Student: An arginine juts from a helix amid the acidic residues of this site on the DUF3077 domain-containing protein from Pseudomonas.

The target is: MDKLVPAPPAPERQFFTTTPDLSFEDALAHASSVLRCAAVAAQTAGDQLDGPSRTLVLSVMHLVDMASVMVDRSLECVLPR

The starting antibody Fv, numbered sequentially along each chain, is: VH: QVQLQESGPGLVKPSETLSLTCTVSGFSISNRKWHWVRQAPGKGLEWLGVINGKGGTNYNTPFTSRLTISVDTSKNQFSLKLSSVTAADTAVYYCARSGHLLFDHWGQGTLVTVSS VL: EIVLTQSPDFQSVTPKEKVTITCRASQSVFLNLHWYQQKPDQSPKLLIKHAFESVSGIPSRFSGSGSGTDFTLTINSLEAEDAATYYCQQFLSGKYTFGQGTKLEIK

Co-folded model of the target and the binder:
């Protein structure tokens, strides 16, 4: 219990909108990183829980993993320009 | 199962064009992204550029004027041309595949020497 | 342009000891930081992916930690075969960048 995975870092904010310079590939790479952080957070929280609460939180981790697959697949198809 | 193999001349004269080919086996080059990375003797790894199966490329900034990466899907190969070479371009050249923003397969590397 | 700075450049180490190598990114790469081992006259080999994820076939003495800008590769009980050069690598803005490398030698 005392060797928890470190909390994900706070993302560097681009305020409330993406800039016009953000490429599609950069956006997908950023989303992939955010999803990995979310999965780590959910796993860490779930590992500290029991019963139905644990199941619920680990289900969130699995949903995030599913979204991650789609983002990573999209990254493989895209290059700048 | 996936294997990458570099081929091409090991000696290139200054001011000429360095040309290498990477042959991919066990995996279709139409998927994933394909890279050239080099390493000067005794130095670190330097990423040169990337190509996908549709021919889309992105090059590391110092090489944008001299580097061309191309792909031939019918032969399952991709290639490197580096023009106007100097002794500074002497290095081991690796081809590599990326997935999930990391390099998961590497060729064995081929030394290219730029010398008169 | 993102720069990865590794520390130390070189370290002479004793077997069985714990070794720590760091990689600092000039801006946040979240978890998109990977570690490679390169032995003399060999191609690089992936050791740790996405900052902390294990790779099949890699001994458990290798572990990674960190996120954002500060990352660490740890070899918990050094073996003689771990004498090699270690690189961190990231992706941002369409470009792949390596750290300058950390060479480990056995005393």
């Amino acid at each position: 219990m005392d060797k928890l995975v470190p909390a994900p870092p706070a993302p560097e904010r681009q305020f409330f909108t993406t800039t016009p310079d953000l490429s599609f590939e950069d956006a997908l790479a950023h989303a992939s990183s955010v999803l990995r952080c979310a999965a780590v957070a959910a796993q860490t929280a779930g590992d500290q829980l029991d019963g139905p609460s644990r199941t619920l939180v680990l289900s969130v981790m699995h949903l995030v993993d599913m979204a991650s697959v789609m983002v990573d697949r999209s990254l493989e198809c895209v290059l700048p320009r | 199962q996936v294997q990458l193999q570099e081929s091409g001349p090991g000696l290139v004269k200054p001011s000429e064009t360095l040309s290498l080919t990477c042959t991919v086996s066990g995996f279709s080059i139409s998927n994933r992204k394909w890279h050239w990375v080099r390493q000067a003797p005794g130095k670190g790894l330097e990423w040169l550029g990337v190509i996908n199966g549709k021919g889309g490329t992105n090059y590391n900034t110092p090489f944008t004027s001299r580097l061309t990466i191309s792909v031939d899907t019918s032969k399952n190969q991709f290639s490197l041309k580096l023009s106007s070479v100097t002794a500074a371009d002497t290095a081991v050249y690796y081809c590599a595949r990326s997935g999930h923003l990391l390099f998961d397969h590497w060729g064995q590397g081929t030394l290219v020497t730029v010398s008169s | 342009e993102i720069v990865l700075t590794q520390s130390p450049d070189f370290q002479s180490v004793t077997p069985k000891e714990k070794v720590t190598i760091t990689c600092r990114a000039s801006q946040s790469v979240f978890l998109n930081l990977h570690w490679y081992q390169q032995k003399p006259d060999q191609s690089p080999k992936l050791l740790i992916k996405h900052a902390f994820e294990s790779v099949s076939g890699i001994p458990s003495r290798f572990s990674g930690s960190g996120s954002g800008t500060d990352f660490t590769l740890t070899i918990n009980s050094l073996e003689a075969e771990d004498a090699a050069t270690y690189y961190c690598q990231q992706f941002l803005s369409g470009k792949y960048t390596f750290g300058q490398g950390t060479k480990l030698e056995i005393k």

How do they meet?

Tutor: All structures and binding changes here come from computation, not from experiment. That arginine, target Arg36, pairs with light-chain Glu53 and hydrogen-bonds to light-chain His50. The light chain also reaches target Glu25 and Asp26, while the heavy chain covers the target from Asp72 to Leu79.

Student: What does light-chain Val29Ile/Gly94Gln do, in CDR-L1 and CDR-L3?

Tutor: It ranks about the same, so the starting design remains the current lead. Light-chain position 29 makes no lasting contact either way. The glutamine rests against target Ser23, but light-chain Ser93 loses a hydrogen bond to target Asp26, perhaps an even trade.

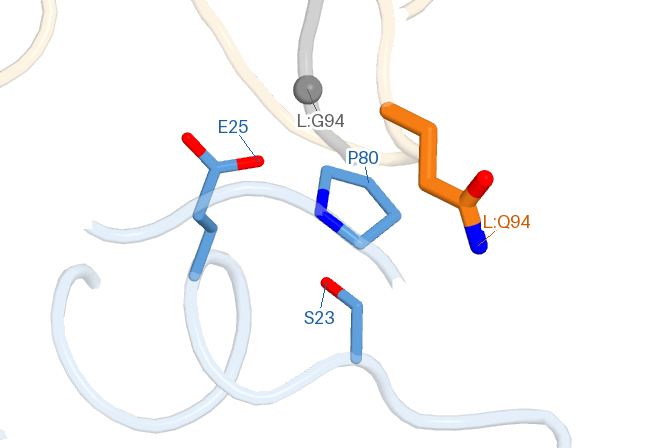
Light-chain Gly94Gln, old residue in gray and new in orange, with target Ser23, Glu25 and Pro80 in blue. Each close-up shows one of several predicted models, with close polar atoms joined by dashes; the text goes by what most predictions agree on, which may be fewer bonds.

Student: And heavy-chain Lys33Val, in CDR-H1?

Tutor: Predicted binding is weaker. The lysine forms a salt bridge with target Glu25 and hydrogen-bonds to the backbone of target Leu75 and Val78. Valine's side chain can do neither, a likely cause, though this candidate cannot be placed reliably.

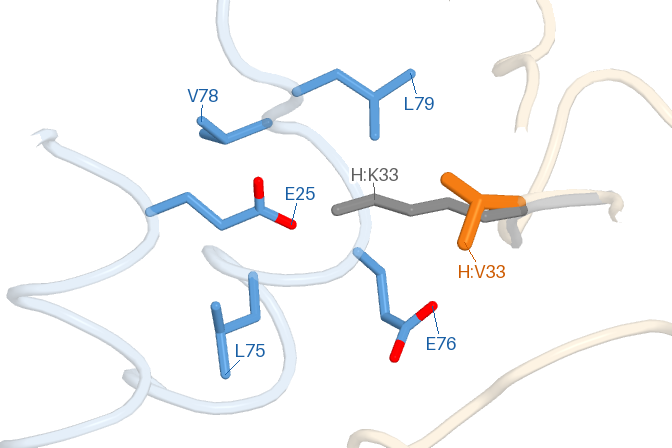
Heavy-chain Lys33Val, overlaid on the earlier pose, with target Glu25, Leu75 and Val78.

Student: What about heavy-chain Arg32Leu, next door?

Tutor: The ranking hardly moves, and the edit is dropped. Both side chains lie against target Glu76, so that contact seems not to need a charge. A new hydrogen bond from light-chain Asn32 to target Ser33 brings no evident benefit.

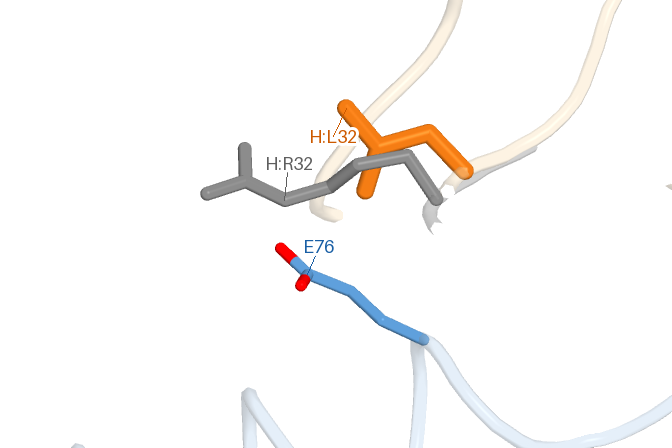
Heavy-chain Arg32Leu with target Glu76.

Student: How does heavy-chain Lys33Tyr fare?

Tutor: It is a poorer predicted binder. Its pose is uncertain, but a rigid, neutral ring probably cannot replace a flexible amine that serves both an acid and backbone carbonyls.

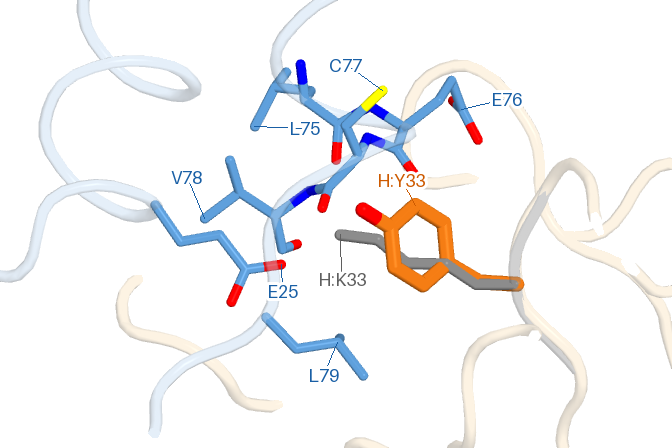
Heavy-chain Lys33Tyr, overlaid on the earlier pose, with target Glu25 and Leu75 through Leu79.

Student: And heavy-chain Ser98Lys, in CDR-H3?

Tutor: That is computed to be unfavorable. The serine only grazes target Glu76. Lysine might seem a good partner for that acid, yet it may be too long to fit; without a trustworthy pose, that is a guess.

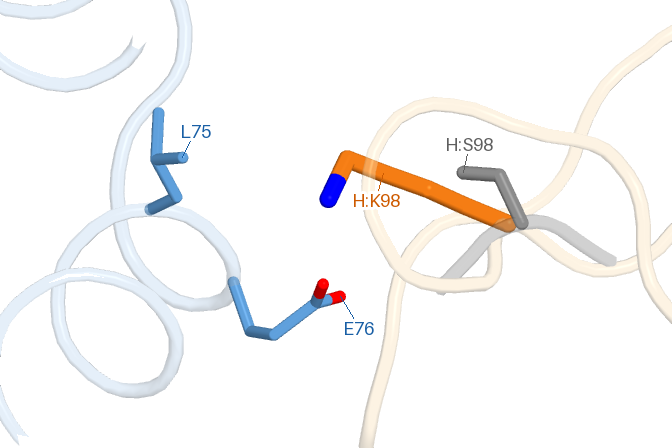
Heavy-chain Ser98Lys, overlaid on the earlier pose, with target Leu75 and Glu76.

Student: What of heavy-chain Thr57Val in CDR-H2 with light-chain Phe30Val in CDR-L1?

Tutor: Predicted binding is essentially unchanged, and neither is kept. Heavy-chain position 57 stays at the fringe, by target Leu79. The light-chain valine meets target Ser33 as the phenylalanine does, suggesting the ring is dispensable here.

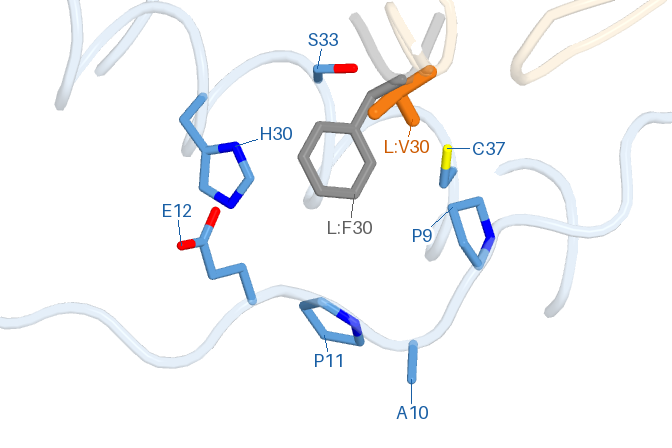
Light-chain Phe30Val with target His30, Ser33 and Cys37.

Student: What happens with light-chain Phe91Arg, in CDR-L3?

Tutor: It ranks better and becomes the current lead. Phenylalanine merely leans on target Glu25; arginine keeps that contact and forms salt bridges with target Glu25 and Asp26. Matching this acidic pair apparently outweighs the hydrogen bonds that light-chain Ser93 loses to Asp26.

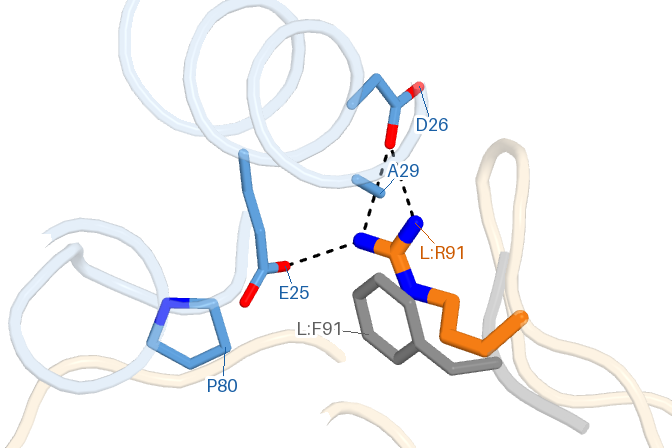
Light-chain Phe91Arg with target Glu25, Asp26 and Ala29.

Student: And the neighboring light-chain Leu92Arg?

Tutor: This candidate ranks worse than the current lead. Leucine sits against target Ala29 and His30, whereas arginine only brushes target Phe15 and Asp26. Lost packing may matter in this setting, though polar contacts also rearrange elsewhere.

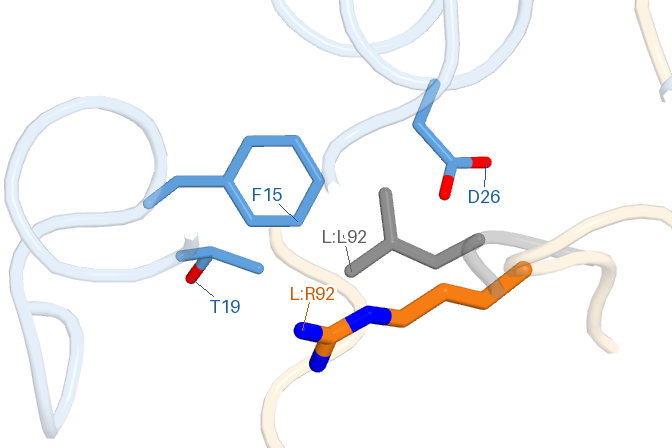
Light-chain Leu92Arg, the old binder overlaid on the new pose, with target Phe15, Thr19 and Asp26.

Student: What does heavy-chain Lys33Leu give?

Tutor: Weaker predicted binding. Leucine touches target Glu76 and Leu79, but the lysine's salt bridge and bonds to the target backbone vanish. New contacts, including a salt bridge from heavy-chain Arg32 to target Glu76, seem not to compensate.

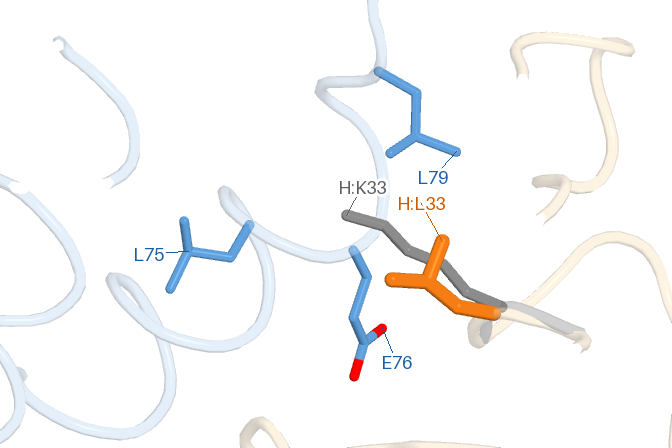
Heavy-chain Lys33Leu, the old binder overlaid on the new pose, with target Leu75, Glu76 and Leu79.

Student: How about heavy-chain Gly99Glu/His100Val, in CDR-H3?

Tutor: The pair is computed to be favorable, and both join the current lead. Like the histidine, valine lies against target Asp72 and bonds through its backbone to target Glu76, which heavy-chain position 99 still only skims. Heavy-chain Lys33 gains contact with target Pro80, but such similar contacts neither explain the gain nor single out one edit.

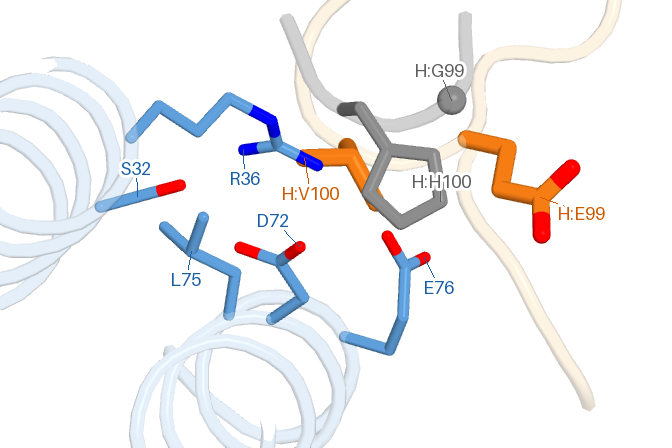
Heavy-chain Gly99Glu/His100Val with target Arg36, Asp72 and Glu76.

Student: And heavy-chain Val100Gln with light-chain Arg91Phe?

Tutor: That is a far poorer predicted binder. Glutamine adds hydrogen bonds to target Arg36 and Asp72, while phenylalanine gives up the salt bridges to target Glu25 and Asp26. The lost charge pairing is the likelier cause, although the glutamine may contribute.

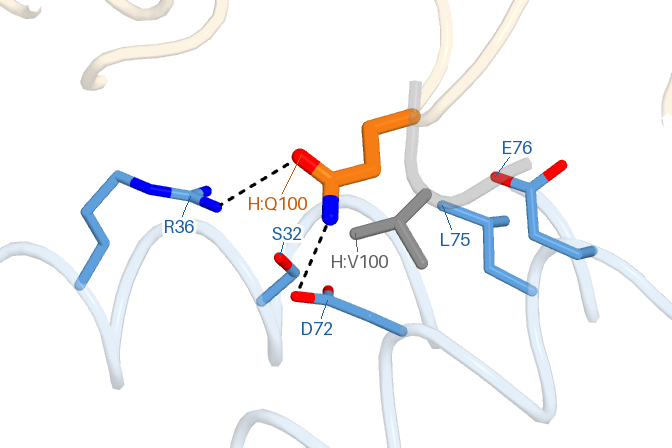
Heavy-chain Val100Gln with target Arg36, Asp72 and Glu76.

Student: What about heavy-chain Ser98His with light-chain Arg91Ile?

Tutor: It ranks far worse. Histidine hydrogen-bonds to the backbone of target Leu75, but isoleucine holds none of the arginine's contacts with the acidic pair. The binder also shifts, losing heavy-chain contacts with target Pro80. Either edit could share the blame.

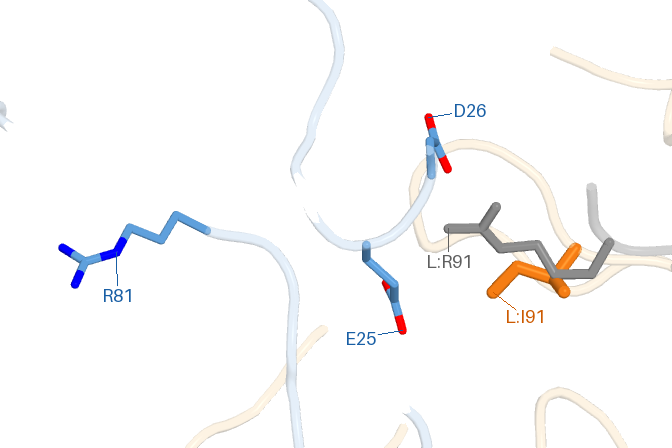
Light-chain Arg91Ile with target Glu25, Asp26 and Arg81.

Student: And light-chain Arg91Phe/Lys95Arg, both in CDR-L3?

Tutor: Predicted binding is much weaker. The salt bridges from light-chain position 91 disappear again, along with heavy-chain contacts to target Pro80. The new arginine finds no stable partner on the target, so it apparently cannot stand in for the one removed.

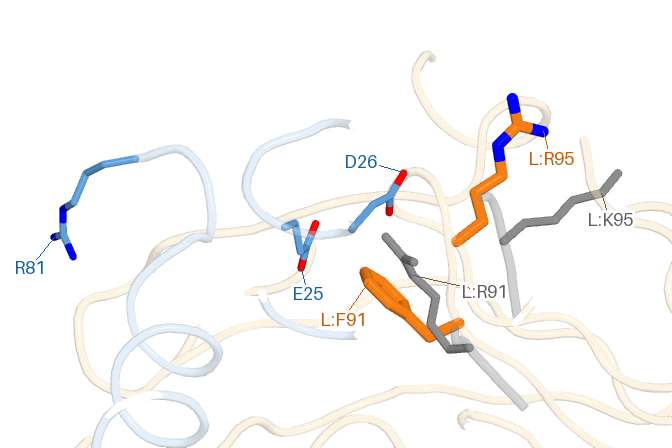
Light-chain Arg91Phe/Lys95Arg with target Glu25, Asp26 and Arg81.

Student: What comes of heavy-chain Arg32His with light-chain Asn32Val, in each chain's first CDR?

Tutor: Together they are computed to be unfavorable. Both positions touch the target only lightly before and after, the heavy-chain one at Glu76 and the light-chain one around Ser33. Light-chain Phe30 and Leu31 lose their packing against target Cys37 and Arg36, respectively, so the cost may be indirect.

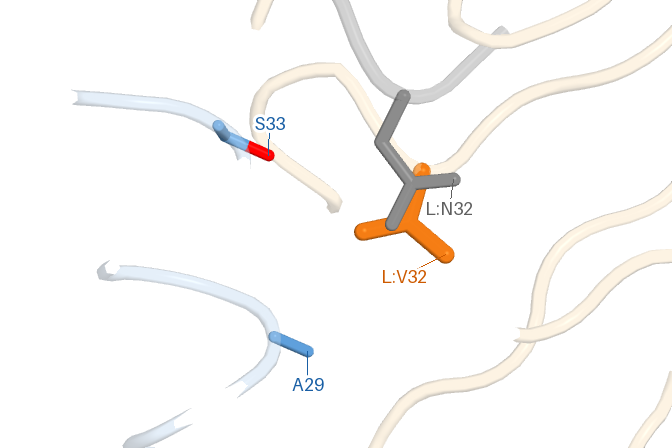
Light-chain Asn32Val with target Ala29 and Ser33.

Student: And light-chain Lys95Arg alone?

Tutor: It ranks worse. Neither side chain holds on to the target. Heavy-chain Asn58 loses a hydrogen bond to the backbone of target Pro80, but the contacts offer no direct explanation.

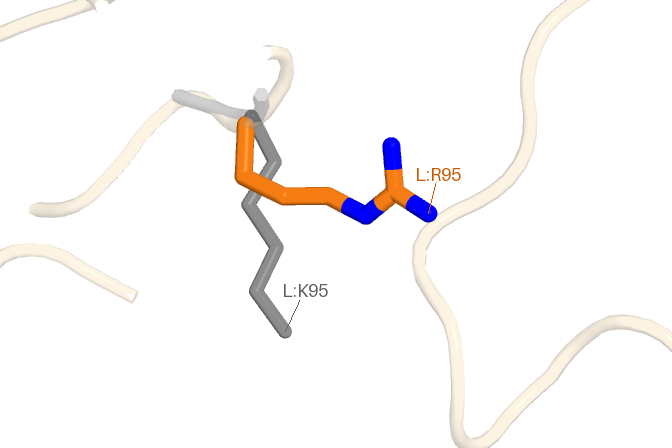
Light-chain Lys95Arg, the old binder overlaid on the new pose, with no target residue near enough to draw.

Student: What about light-chain Leu31Thr/Leu92Arg, in CDR-L1 and CDR-L3?

Tutor: This candidate is a better predicted binder and becomes the current lead. Threonine trades leucine's packing against target Arg36 and Cys37 for side-chain and backbone hydrogen bonds to target Ser33. The arginine gives up contact with target His30 and just reaches target Asp26. Light-chain Asn32 gains a bond to the backbone of target Ala29, while heavy-chain Lys33 loses its salt bridge. Since light-chain Leu92Arg alone is unfavorable in an earlier lead, the threonine plausibly drives the gain, but it is never tested by itself.

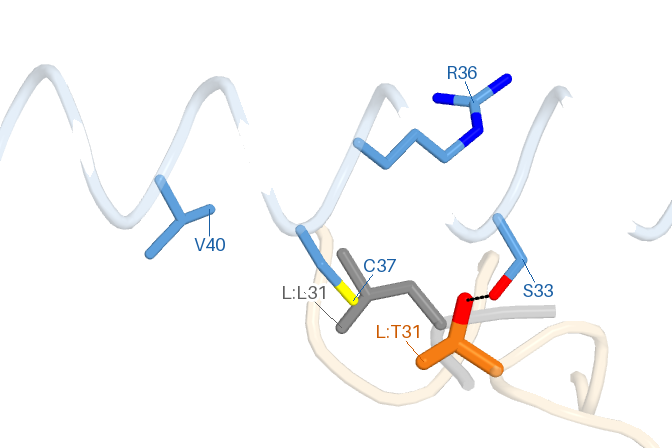
Light-chain Leu31Thr with target Ser33, Arg36 and Cys37.

Student: Which design is best overall?

Tutor: That one, carrying heavy-chain Gly99Glu/His100Val and light-chain Leu31Thr/Phe91Arg/Leu92Arg. It ranks far better than the start, and its interface is predicted with moderate confidence.

Its sequence is: VH: QVQLQESGPGLVKPSETLSLTCTVSGFSISNRKWHWVRQAPGKGLEWLGVINGKGGTNYNTPFTSRLTISVDTSKNQFSLKLSSVTAADTAVYYCARSEVLLFDHWGQGTLVTVSS VL: EIVLTQSPDFQSVTPKEKVTITCRASQSVFTNLHWYQQKPDQSPKLLIKHAFESVSGIPSRFSGSGSGTDFTLTINSLEAEDAATYYCQQRRSGKYTFGQGTKLEIK

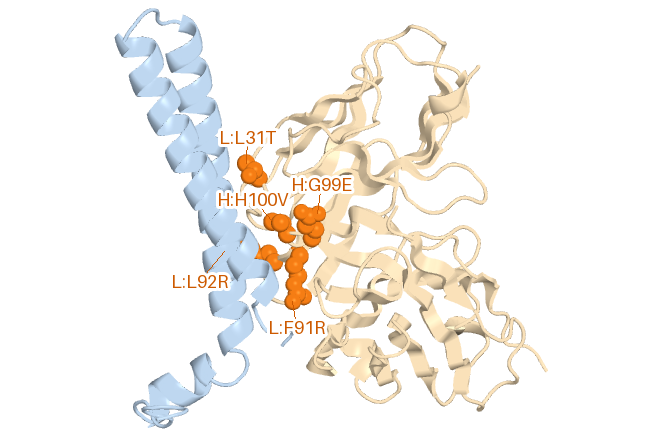
The final complex, target in pale blue and binder in pale orange, with side chains changed from the start as orange spheres.

Student: So what does this target want from a binder?

Tutor: The predictions favor arginine at light-chain 91, facing target Glu25, and lysine at heavy-chain 33, bonding to the backbone of target Leu75 and Val78. They appear to favor small polar side chains at light-chain 31 and 32, beside target Ser33 and Ala29. Heavy-chain Glu99 and Val100 are favored as a pair, near target Asp72 and Glu76. Light-chain His50 and Glu53 hold target Arg36, and CDR-H2 covers target Pro80, though the residues making those contacts are never varied.

The predictions disfavor hydrophobic or aromatic replacements for that arginine and lysine, arginine at light-chain 95, and possibly bulk at heavy-chain 98. Positive charge seems to help where it reaches a specific partner, and merely placing it near an acid is not enough.